# Mutants of an antibody Fv against a dihydroneopterin aldolase/epimerase domain

The target was a dihydroneopterin aldolase/epimerase domain-containing protein from Candidatus Mesenet.

Target sequence: MQKIRIKNLPAYAKIGCYNWEKVITQKLLITVIISINVGAANINAPVVDYYEFSQDIKSFAQGCECNFLEEMAKKLLDYIMLNDKILHCYLQILKPSALDGVGEVSVIIEK

Starting Fv, numbered sequentially along each chain: VH: DVQLQESGPSLVKPSQTLSLTCSVTGDSITRGRSSWIRKFPGNRLEYMGYVYYTGSHGYNPSLKSRISITRDTSKNQYYLDLNSVTTEDTATYYCANNDDGYWGQGTLVTVSA VL: DIVLTQSPATLSVTPGNSVSLSCRASQSLGNALHWYQQKSHESPRLLIKFASQLESGIPSRFSGSGSGTDFTLSINSVETEDFGMYFCQQGVPGIRTFGGGTKLEIK

A model of the two together, with the target as the first chain:
């Protein structure tokens, strides 16, 4: 079993309930840790290409017009787990504060 | 404006290799995936495969080892090679970029003896 | 392989009326379903991504709905420029697949 971590992948998405949030993209930082079964692959077959995987995550998040980080996290986790080679996925979506470094909010979900 | 242009032969003989080039202007092929899609007579679309600028790629299992998709980022181009063609490979071939958001005009390739 | 079944195969409509096109997936896609339009002698054009997200520059009379296995493209008040082929595409990671298409034609 192999684990792949992608840390702080930037994605720009419309997120939130306010009218301005529905029209302006906001920067999110996505961290993913996946567990994959490498024992089933032949010697010439990559199990998961991490560049391809990161682009799929970014594209999905940027296309998701969600009201809540929790909603986006659930949808993105369900999307990631459509790949049957992935045994377990830890997902964090961080919404950096617009206030001068006054803490950050993130949602963490796994399955 | 992003524009894609397919180029290559319009007629290929059975058992030969079909080779096509997609030239992209107005955007870089480093932005998202670059793919090849074909449309058969009768309006059936088939996604053939894709490549990222890193060389990472995926191919439709129905094409198996017959297909190769490569790129040249310095020319902002990517390529399709389809080996051992038959008349069933007669189709209009499209290139698409930026996660299939931009498409070329398509090029008809006929496979005939 | 994920199979997409589009229905009806052909839909005849008088301009000004509204229509709905169906796409059914052989397994759950979540919301990873995209819609394309292809008019005669043109390339496919992305209309809607992720089931319901209208692409920039696409008229608001187009809308998408559904999740899981059942998806619908709706056109409110069809215009003459809307006639042509409509395809759904599953957007699950990896190789995409297309539905068989629905031909929208003038009644």
């Amino acid at each position: 079993m192999q684990k792949i971590r992608i840390k702080n992948l930037p994605a720009y998405a419309k997120i939130g309930c306010y009218n301005w949030e529905k029209v302006i993209t906001q920067k999110l930082l996505i961290t993913v840790i996946i567990s994959i079964n490498v024992g089933a692959a032949n010697i010439n077959a990559p199990v998961v290409d991490y560049y391809e995987f990161s682009q799929d995550i970014k594209s999905f998040a940027q296309g998701c017009e969600c009201n809540f980080l929790e909603e986006m996290a659930k949808k993105l986790l369900d999307y990631i787990m459509l790949n049957d080679k992935i045994l377990h996925c830890y997902l964090q979506i961080l919404k950096p504060s617009a206030l001068d470094g006054v803490g950050e909010v993130s949602v963490i979900i796994e399955k | 404006d992003v524009q894609l242009q397919e180029s290559g032969p319009s007629l290929v003989k059975p058992s030969q290799t079909l080779s096509l080039t997609c030239s992209v202007t107005g955007d870089s092929i480093t932005r998202g995936r670059s793919s090849w899609i074909r449309k058969f007579p009768g309006n059936r679309l088939e996604y053939m495969g894709y490549v990222y600028y890193t060389g990472s790629h995926g191919y439709n299992p129905s094409l198996k080892s017959r297909i190769s998709i490569t790129r040249d980022t310095s020319k902002n181009q990517y390529y399709l090679d389809l080996n051992s063609v038959t008349t069933e490979d007669t189709a209009t071939y499209y290139c698409a970029n930026n996660d299939d958001g931009y498409w070329g005009q398509g090029t008809l390739v006929t496979v005939s003896a | 392989d994920i199979v997409l079944t589009q229905s009806p195969a052909t839909l005849s409509v008088t301009p000004g009326n509204s229509v709905s096109l169906s796409c059914r997936a052989s397994q759950s896609l979540g919301n990873a379903l995209h819609w394309y339009q292809q008019k005669s002698h043109e390339s496919p054009r992305l209309l809607i991504k992720f089931a319901s997200q209208l692409e920039s520059g696409i008229p608001s009379r187009f809308s998408g709905s559904g999740s899981g296995t059942d998806f619908t493209l709706s056109i409110n008040s069809v215009e003459t420029e809307d006639f042509g082929m409509y395809f759904c595409q599953q957007g699950v990671p990896g190789i995409r697949t297309f539905g068989g298409g629905t031909k929208l034609e003038i009644k």

All structures and binding outcomes here were predicted, and none was measured by experiment.

1. The mutant combining heavy Tyr52Ser, heavy Tyr53Val and light Phe50Glu showed a large loss in predicted binding relative to the starting design. Heavy Tyr52 had rested against target Tyr51, Glu52 and Gln55, heavy Tyr53 against target Tyr51, and light Phe50 against target Phe60. Without these three rings the Fv could not be placed reliably on the target, and the starting design was retained.

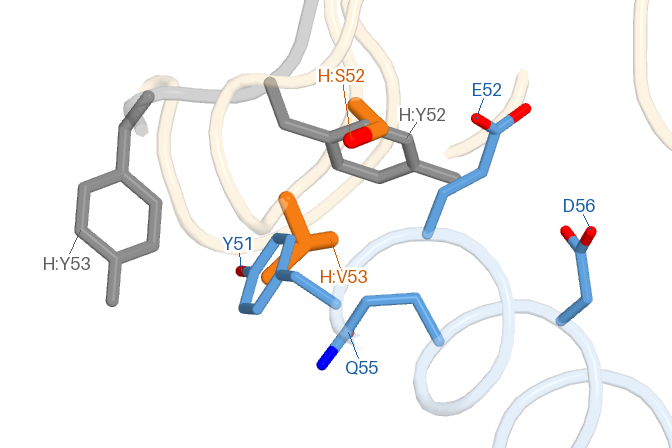
Heavy Tyr52Ser and Tyr53Val are overlaid on the earlier pose beside target Tyr51, Glu52, Gln55 and Asp56, with old side chains gray, new ones orange and target residues blue. The close-ups each come from a single predicted structure, whose polar contacts are dashed; the discussion ignores those that don't recur across predictions.

2. The light Gln53Asn mutant was predicted to outbind the starting design and was carried forward. Glutamine had hydrogen-bonded to the backbone of target Gly63, whereas asparagine bonded to the backbones of both Gly63 and Cys64. The shorter amide may have fitted this helix end better, although heavy Arg33 lost its salt bridge to target Asp56.

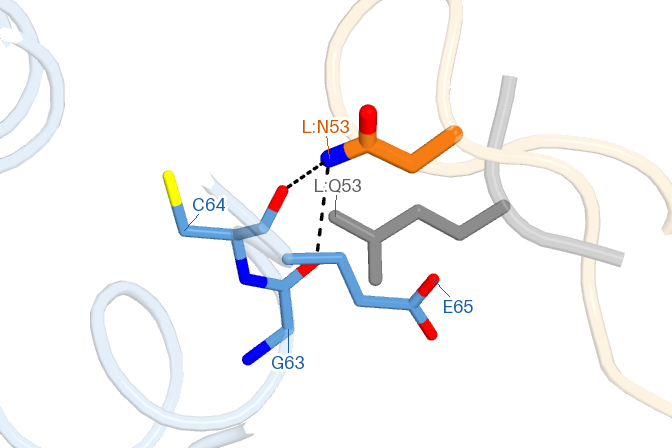
Light Gln53Asn is shown with target Gly63, Cys64 and Glu65.

3. Against the best design so far, light Gly30Ile won on predicted affinity by a wide margin and was kept. Glycine at this CDR-L1 position had made no steady contact, while isoleucine packed against target Phe60, Lys75, Asp78 and Tyr79. Covering this partly aromatic patch probably supplied the gain. Elsewhere, heavy Arg33 paired with target Glu52, and light Phe50 lost contact with target Tyr79.

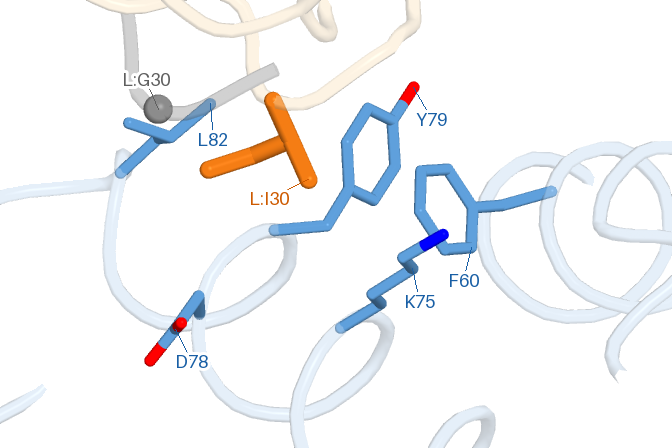
Light Gly30Ile is shown with target Phe60, Lys75, Asp78, Tyr79 and Leu82.

4. With that double mutant as the baseline, heavy Tyr50Asn, heavy Tyr53Ile and light Asn53Phe together sharply lowered computed affinity. Heavy position 50 lost its hydrogen bond and packing with target Glu52, and light Phe53 could not replace the amide's bond to target Gly63. Heavy Ile53 reached target Asp49, but the Fv shifted and heavy Tyr52 left target Tyr51 and Gln55.

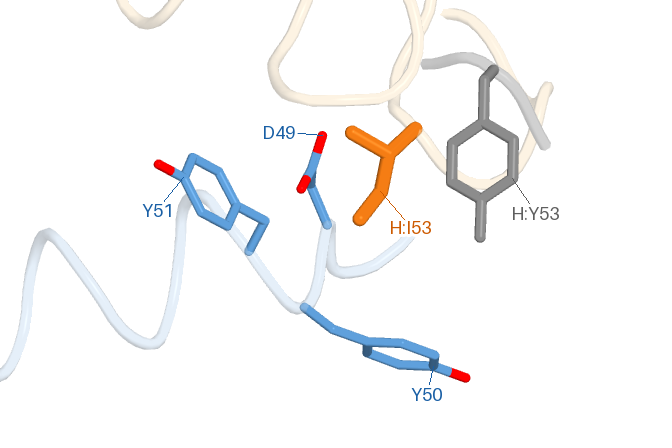
Heavy Tyr53Ile is shown with target Asp49, Tyr50 and Tyr51, the old binder overlaid on the new pose.

5. When light Val92Arg was applied, predicted binding stayed about flat, and valine was retained. Both side chains touched target Leu82, suggesting that the aliphatic stem of arginine could stand in for valine. The added charge formed no salt bridge.

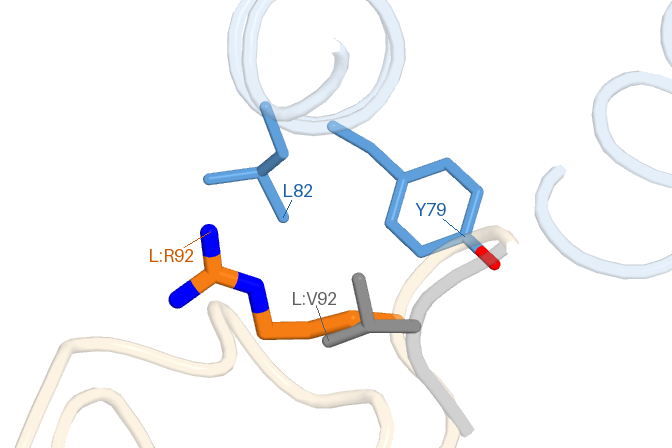
Light Val92Arg is shown with target Tyr79 and Leu82.

6. Heavy Thr54Ile was expected to leave the strength of the complex essentially unchanged and was not adopted. Isoleucine lay against target Tyr51 as threonine had, while neighboring heavy Tyr53 lost its contact with that ring. The extra hydrophobic bulk appeared to bring no net benefit.

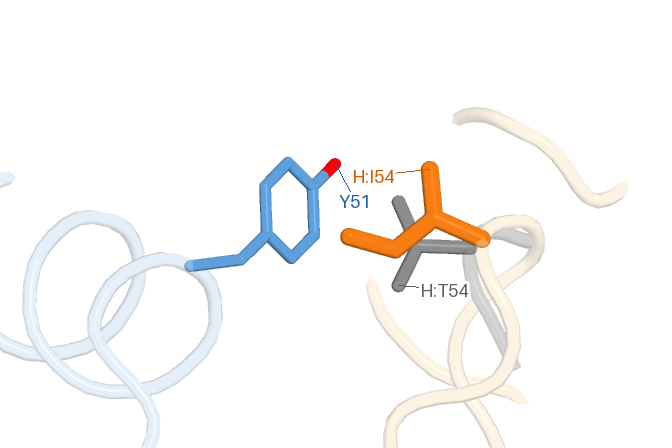
Heavy Thr54Ile is shown with target Tyr51.

7. Heavy Tyr52Ser, examined alone, gave a large loss in predicted binding relative to the best design so far. Serine hydrogen-bonded to target Asp49 but gave up the packing across target Tyr51, Glu52 and Gln55. Heavy Tyr50 also lost its hydrogen bond to target Glu52. A small polar group apparently could not replace a ring lying along this helix.

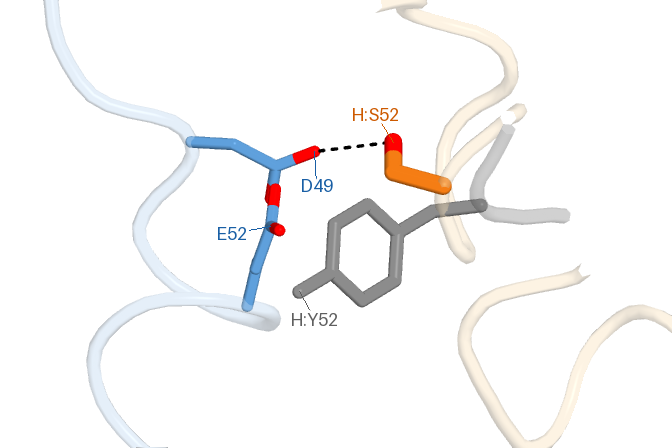
Heavy Tyr52Ser is shown with target Asp49 and Glu52, the old binder overlaid on the new pose.

8. The mutant with heavy Arg33Ser, heavy Tyr52Ile and light Asn53Ser was predicted to bind far less well than the best design so far. The salt bridge from heavy position 33 to target Glu52 became a hydrogen bond, heavy Ile52 touched only target Asp49, and light Ser53 merely grazed target Gly63. The Fv also moved, bringing heavy Asp99 near target Asp56, where like charges may have repelled.

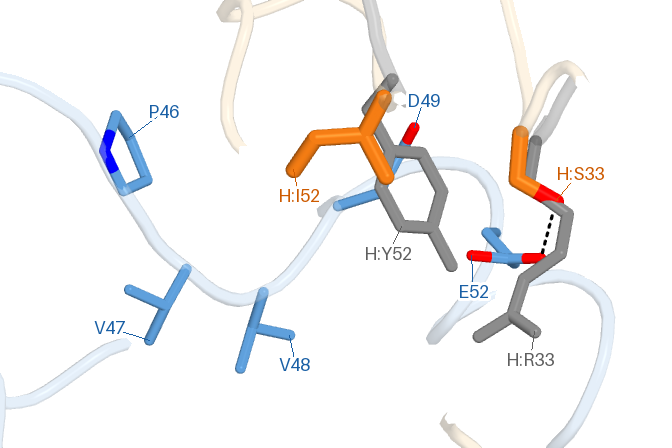
Heavy Tyr52Ile and Arg33Ser are shown with target Pro46 to Asp49 and Glu52, the old binder overlaid on the new pose.

9. Against the best design so far, the combination of heavy Tyr50His, heavy Ser56Val and light Asn31Asp lost on modelled affinity. Heavy His50 scarcely reached target Glu52, which also lost its salt bridge to heavy Arg33. Heavy Val56 traded a hydrogen bond to target Asp49 for packing. Light Asp31 gained a salt bridge to target Lys75, apparently too little to compensate.

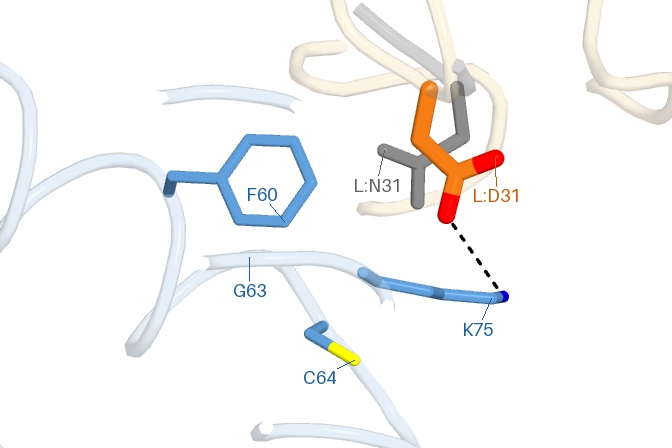
Light Asn31Asp is shown with target Phe60, Gly63, Cys64 and Lys75.

10. From the same baseline, light Ile30Glu greatly lowered predicted affinity. Glutamate gave up the contacts with target Phe60, Lys75 and Tyr79 and lay against target Asp78 and Leu82. Lost hydrophobic packing and repulsion from Asp78 probably both contributed.

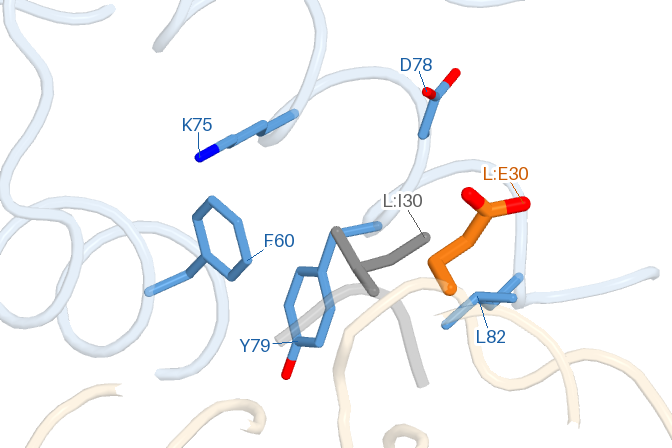
Light Ile30Glu is shown with target Phe60, Lys75, Asp78, Tyr79 and Leu82.

11. When heavy Arg33Asn, heavy Ser56Phe and light Gly91Pro were applied, computed binding fell steeply. Heavy Asn33 held target Glu52 by a hydrogen bond instead of a salt bridge, and heavy Phe56 lost the bond to target Asp49. Light Pro91, which constrains the main chain, lost the backbone hydrogen bond to target Tyr79. The Fv moved and shed several heavy-chain tyrosine contacts, though light Arg96 now paired with target Glu52.

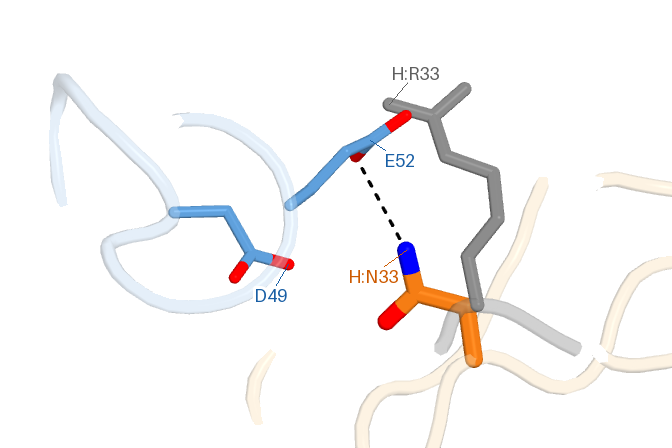
Heavy Arg33Asn is shown with target Asp49 and Glu52, the old binder overlaid on the new pose.

12. Heavy Tyr50Asn, heavy Tyr53Ile and light Asn53His were together expected to weaken the complex greatly. Unlike phenylalanine in mutant 4, histidine preserved the bond to target Gly63. Yet heavy Asn50 again made no steady contact, the Fv shifted, and heavy Tyr52 left target Tyr51 and Gln55. This implicated the shared pair of heavy mutations without separating their effects.

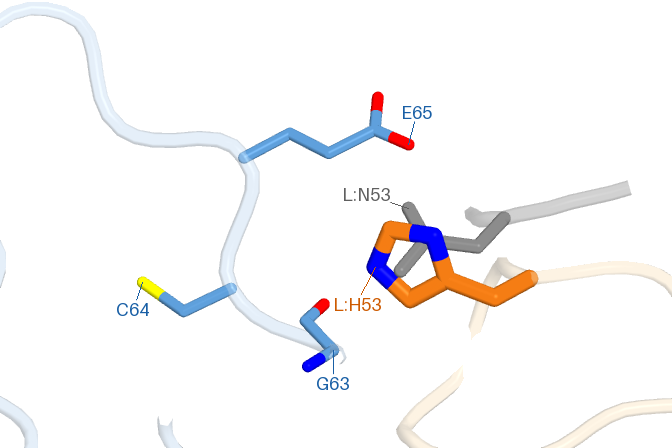
Light Asn53His is shown with target Gly63, Cys64 and Glu65.

13. For heavy Ser56Asn with light Ile30Leu and Gly91Ile, the result was a large loss in predicted binding relative to the best design so far. Heavy Asn56 and light Ile91 preserved the hydrogen bonds to target Asp49 and Tyr79, respectively. Light Leu30, however, touched only target Asp78 and Leu82. Side-chain shape may therefore have mattered there, although the other mutations could have contributed.

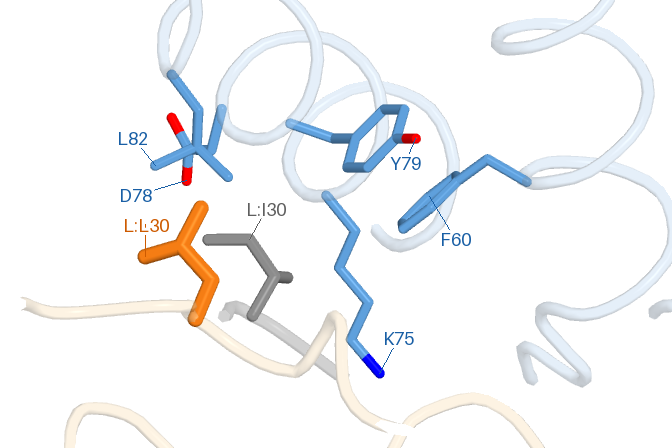
Light Ile30Leu is shown with target Phe60, Lys75, Asp78, Tyr79 and Leu82.

14. The heavy Tyr52Pro mutant fell far short of the best design so far in modelled binding. Proline contacted target Asp49 and Glu52 but not Tyr51 or Gln55. The Fv shifted, heavy Tyr50 and Ser56 lost their hydrogen bonds, and heavy Asp99 approached target Asp56. The tyrosine ring thus seemed to help position the rest of CDR-H2.

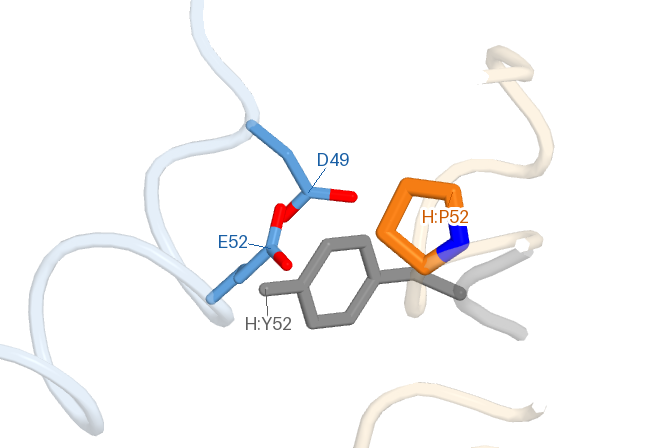
Heavy Tyr52Pro is shown with target Asp49 and Glu52, the old binder overlaid on the new pose.

15. Light Val92Thr roughly tied with the best design so far on predicted affinity and was not kept. Threonine, similar in shape to valine, maintained the contact with target Leu82, again suggesting a tolerant position. Heavy Arg33 switched its salt bridge from target Glu52 to Asp56.

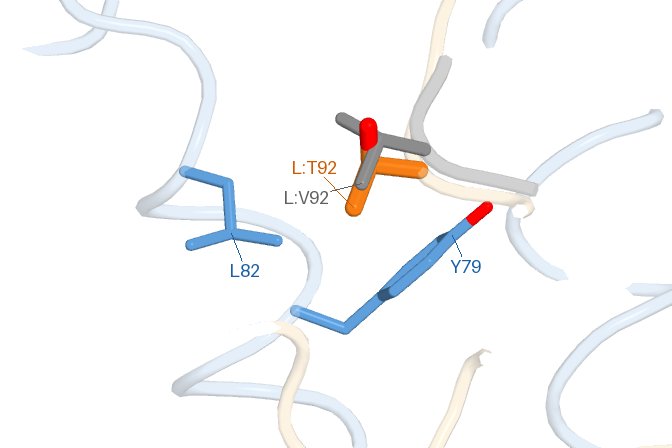
Light Val92Thr is shown with target Tyr79 and Leu82.

16. Heavy Thr54Val with light Ile30Thr and Phe50Trp held computed affinity near that of the best design so far and was not adopted. Light Thr30 touched only target Asp78 and Leu82, but light Trp50 added target Tyr79 to the existing contacts with Ser59, Phe60 and Gly63. Heavy Val54 stayed against target Tyr51. The larger ring may have offset the loss of isoleucine, but neither mutation was examined alone.

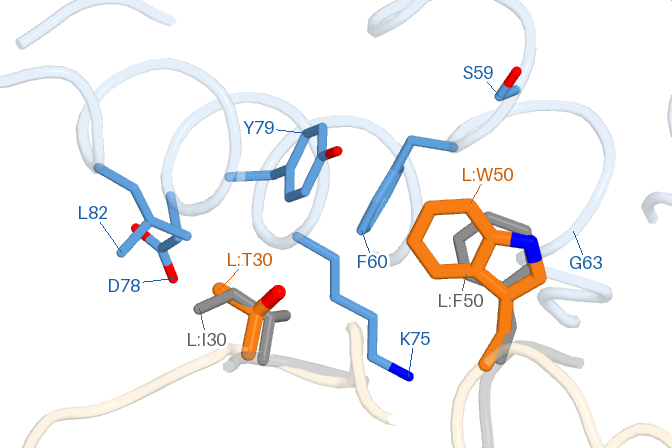
Light Ile30Thr and Phe50Trp are shown with target Ser59, Phe60, Gly63, Lys75, Asp78, Tyr79 and Leu82.

17. When heavy Tyr52Met, light Phe50Asn and light Pro93Lys were applied to the best design so far, predicted binding went down. Light Asn50 lost target Ser59 and Phe60, and light Lys93 lost target Asp56 and Tyr79. Heavy Met52 lost target Gln55 but still covered Tyr51 and Glu52, perhaps explaining a milder decline than in the other mutants at that position.

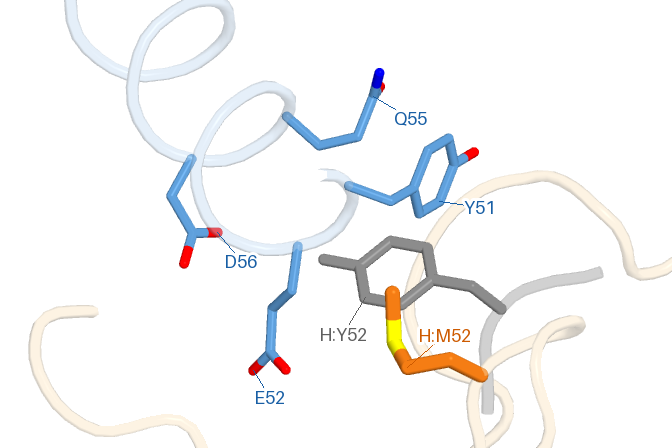
Heavy Tyr52Met is shown with target Tyr51, Glu52, Gln55 and Asp56.

18. Light Asn31Ile, Gly91Ser and Gly94Lys were together expected to strengthen the complex over the best design so far and were kept. Light Ile31 retained target Phe60 and added Cys64, while light Ser91 preserved the backbone hydrogen bond to target Tyr79. Light Lys94 formed a salt bridge with target Glu52, which glycine had hardly reached, and heavy Arg33 moved to target Asp56. Wider packing and the pairing of both acids were each plausible sources of the gain.

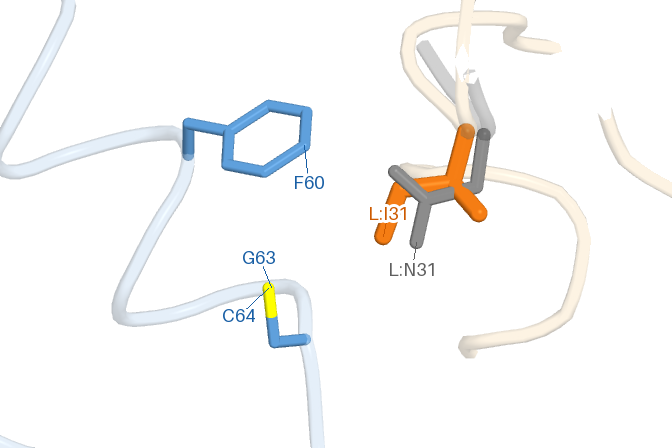
Light Asn31Ile is shown with target Phe60, Gly63 and Cys64.

The best design overall was mutant 18, carrying light Gly30Ile, Asn31Ile, Gln53Asn, Gly91Ser and Gly94Lys with an unchanged heavy chain. Its interface was modelled with confidence, and its predicted binding far exceeded that of the starting design.

Final Fv: VH: DVQLQESGPSLVKPSQTLSLTCSVTGDSITRGRSSWIRKFPGNRLEYMGYVYYTGSHGYNPSLKSRISITRDTSKNQYYLDLNSVTTEDTATYYCANNDDGYWGQGTLVTVSA VL: DIVLTQSPATLSVTPGNSVSLSCRASQSLIIALHWYQQKSHESPRLLIKFASNLESGIPSRFSGSGSGTDFTLSINSVETEDFGMYFCQQSVPKIRTFGGGTKLEIK

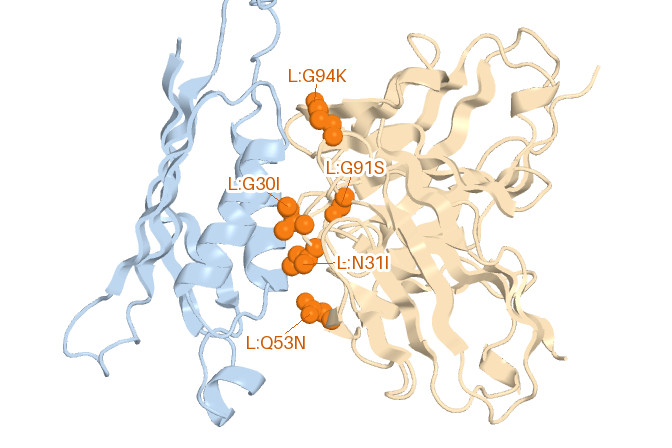
The final complex is shown with the target pale blue, the binder pale orange and the side chains that differ from the start as orange spheres.

On the heavy chain, the predictions favored tyrosines against the target helix bearing Tyr51, Glu52 and Gln55. The evidence was clearest for heavy Tyr52, while support for heavy Tyr50 came only from combined mutations. They also favored a design in which heavy Arg33 and light Lys94 offered positive charges to target Asp56 and Glu52, and polar heavy Ser56 bonded to target Asp49.

On the light chain, the predictions favored isoleucine at position 30 against target Phe60 and Tyr79, and a short amide at position 53 for the backbone around target Gly63. Less directly, they supported an aromatic ring at light position 50 and a hydrophobic side chain at light position 31. Light position 92 and heavy position 54 tolerated the substitutions tried without gain. The predictions argued against placing an acid beside target Asp78, removing the ring from heavy position 52, or giving up several polar contacts at once.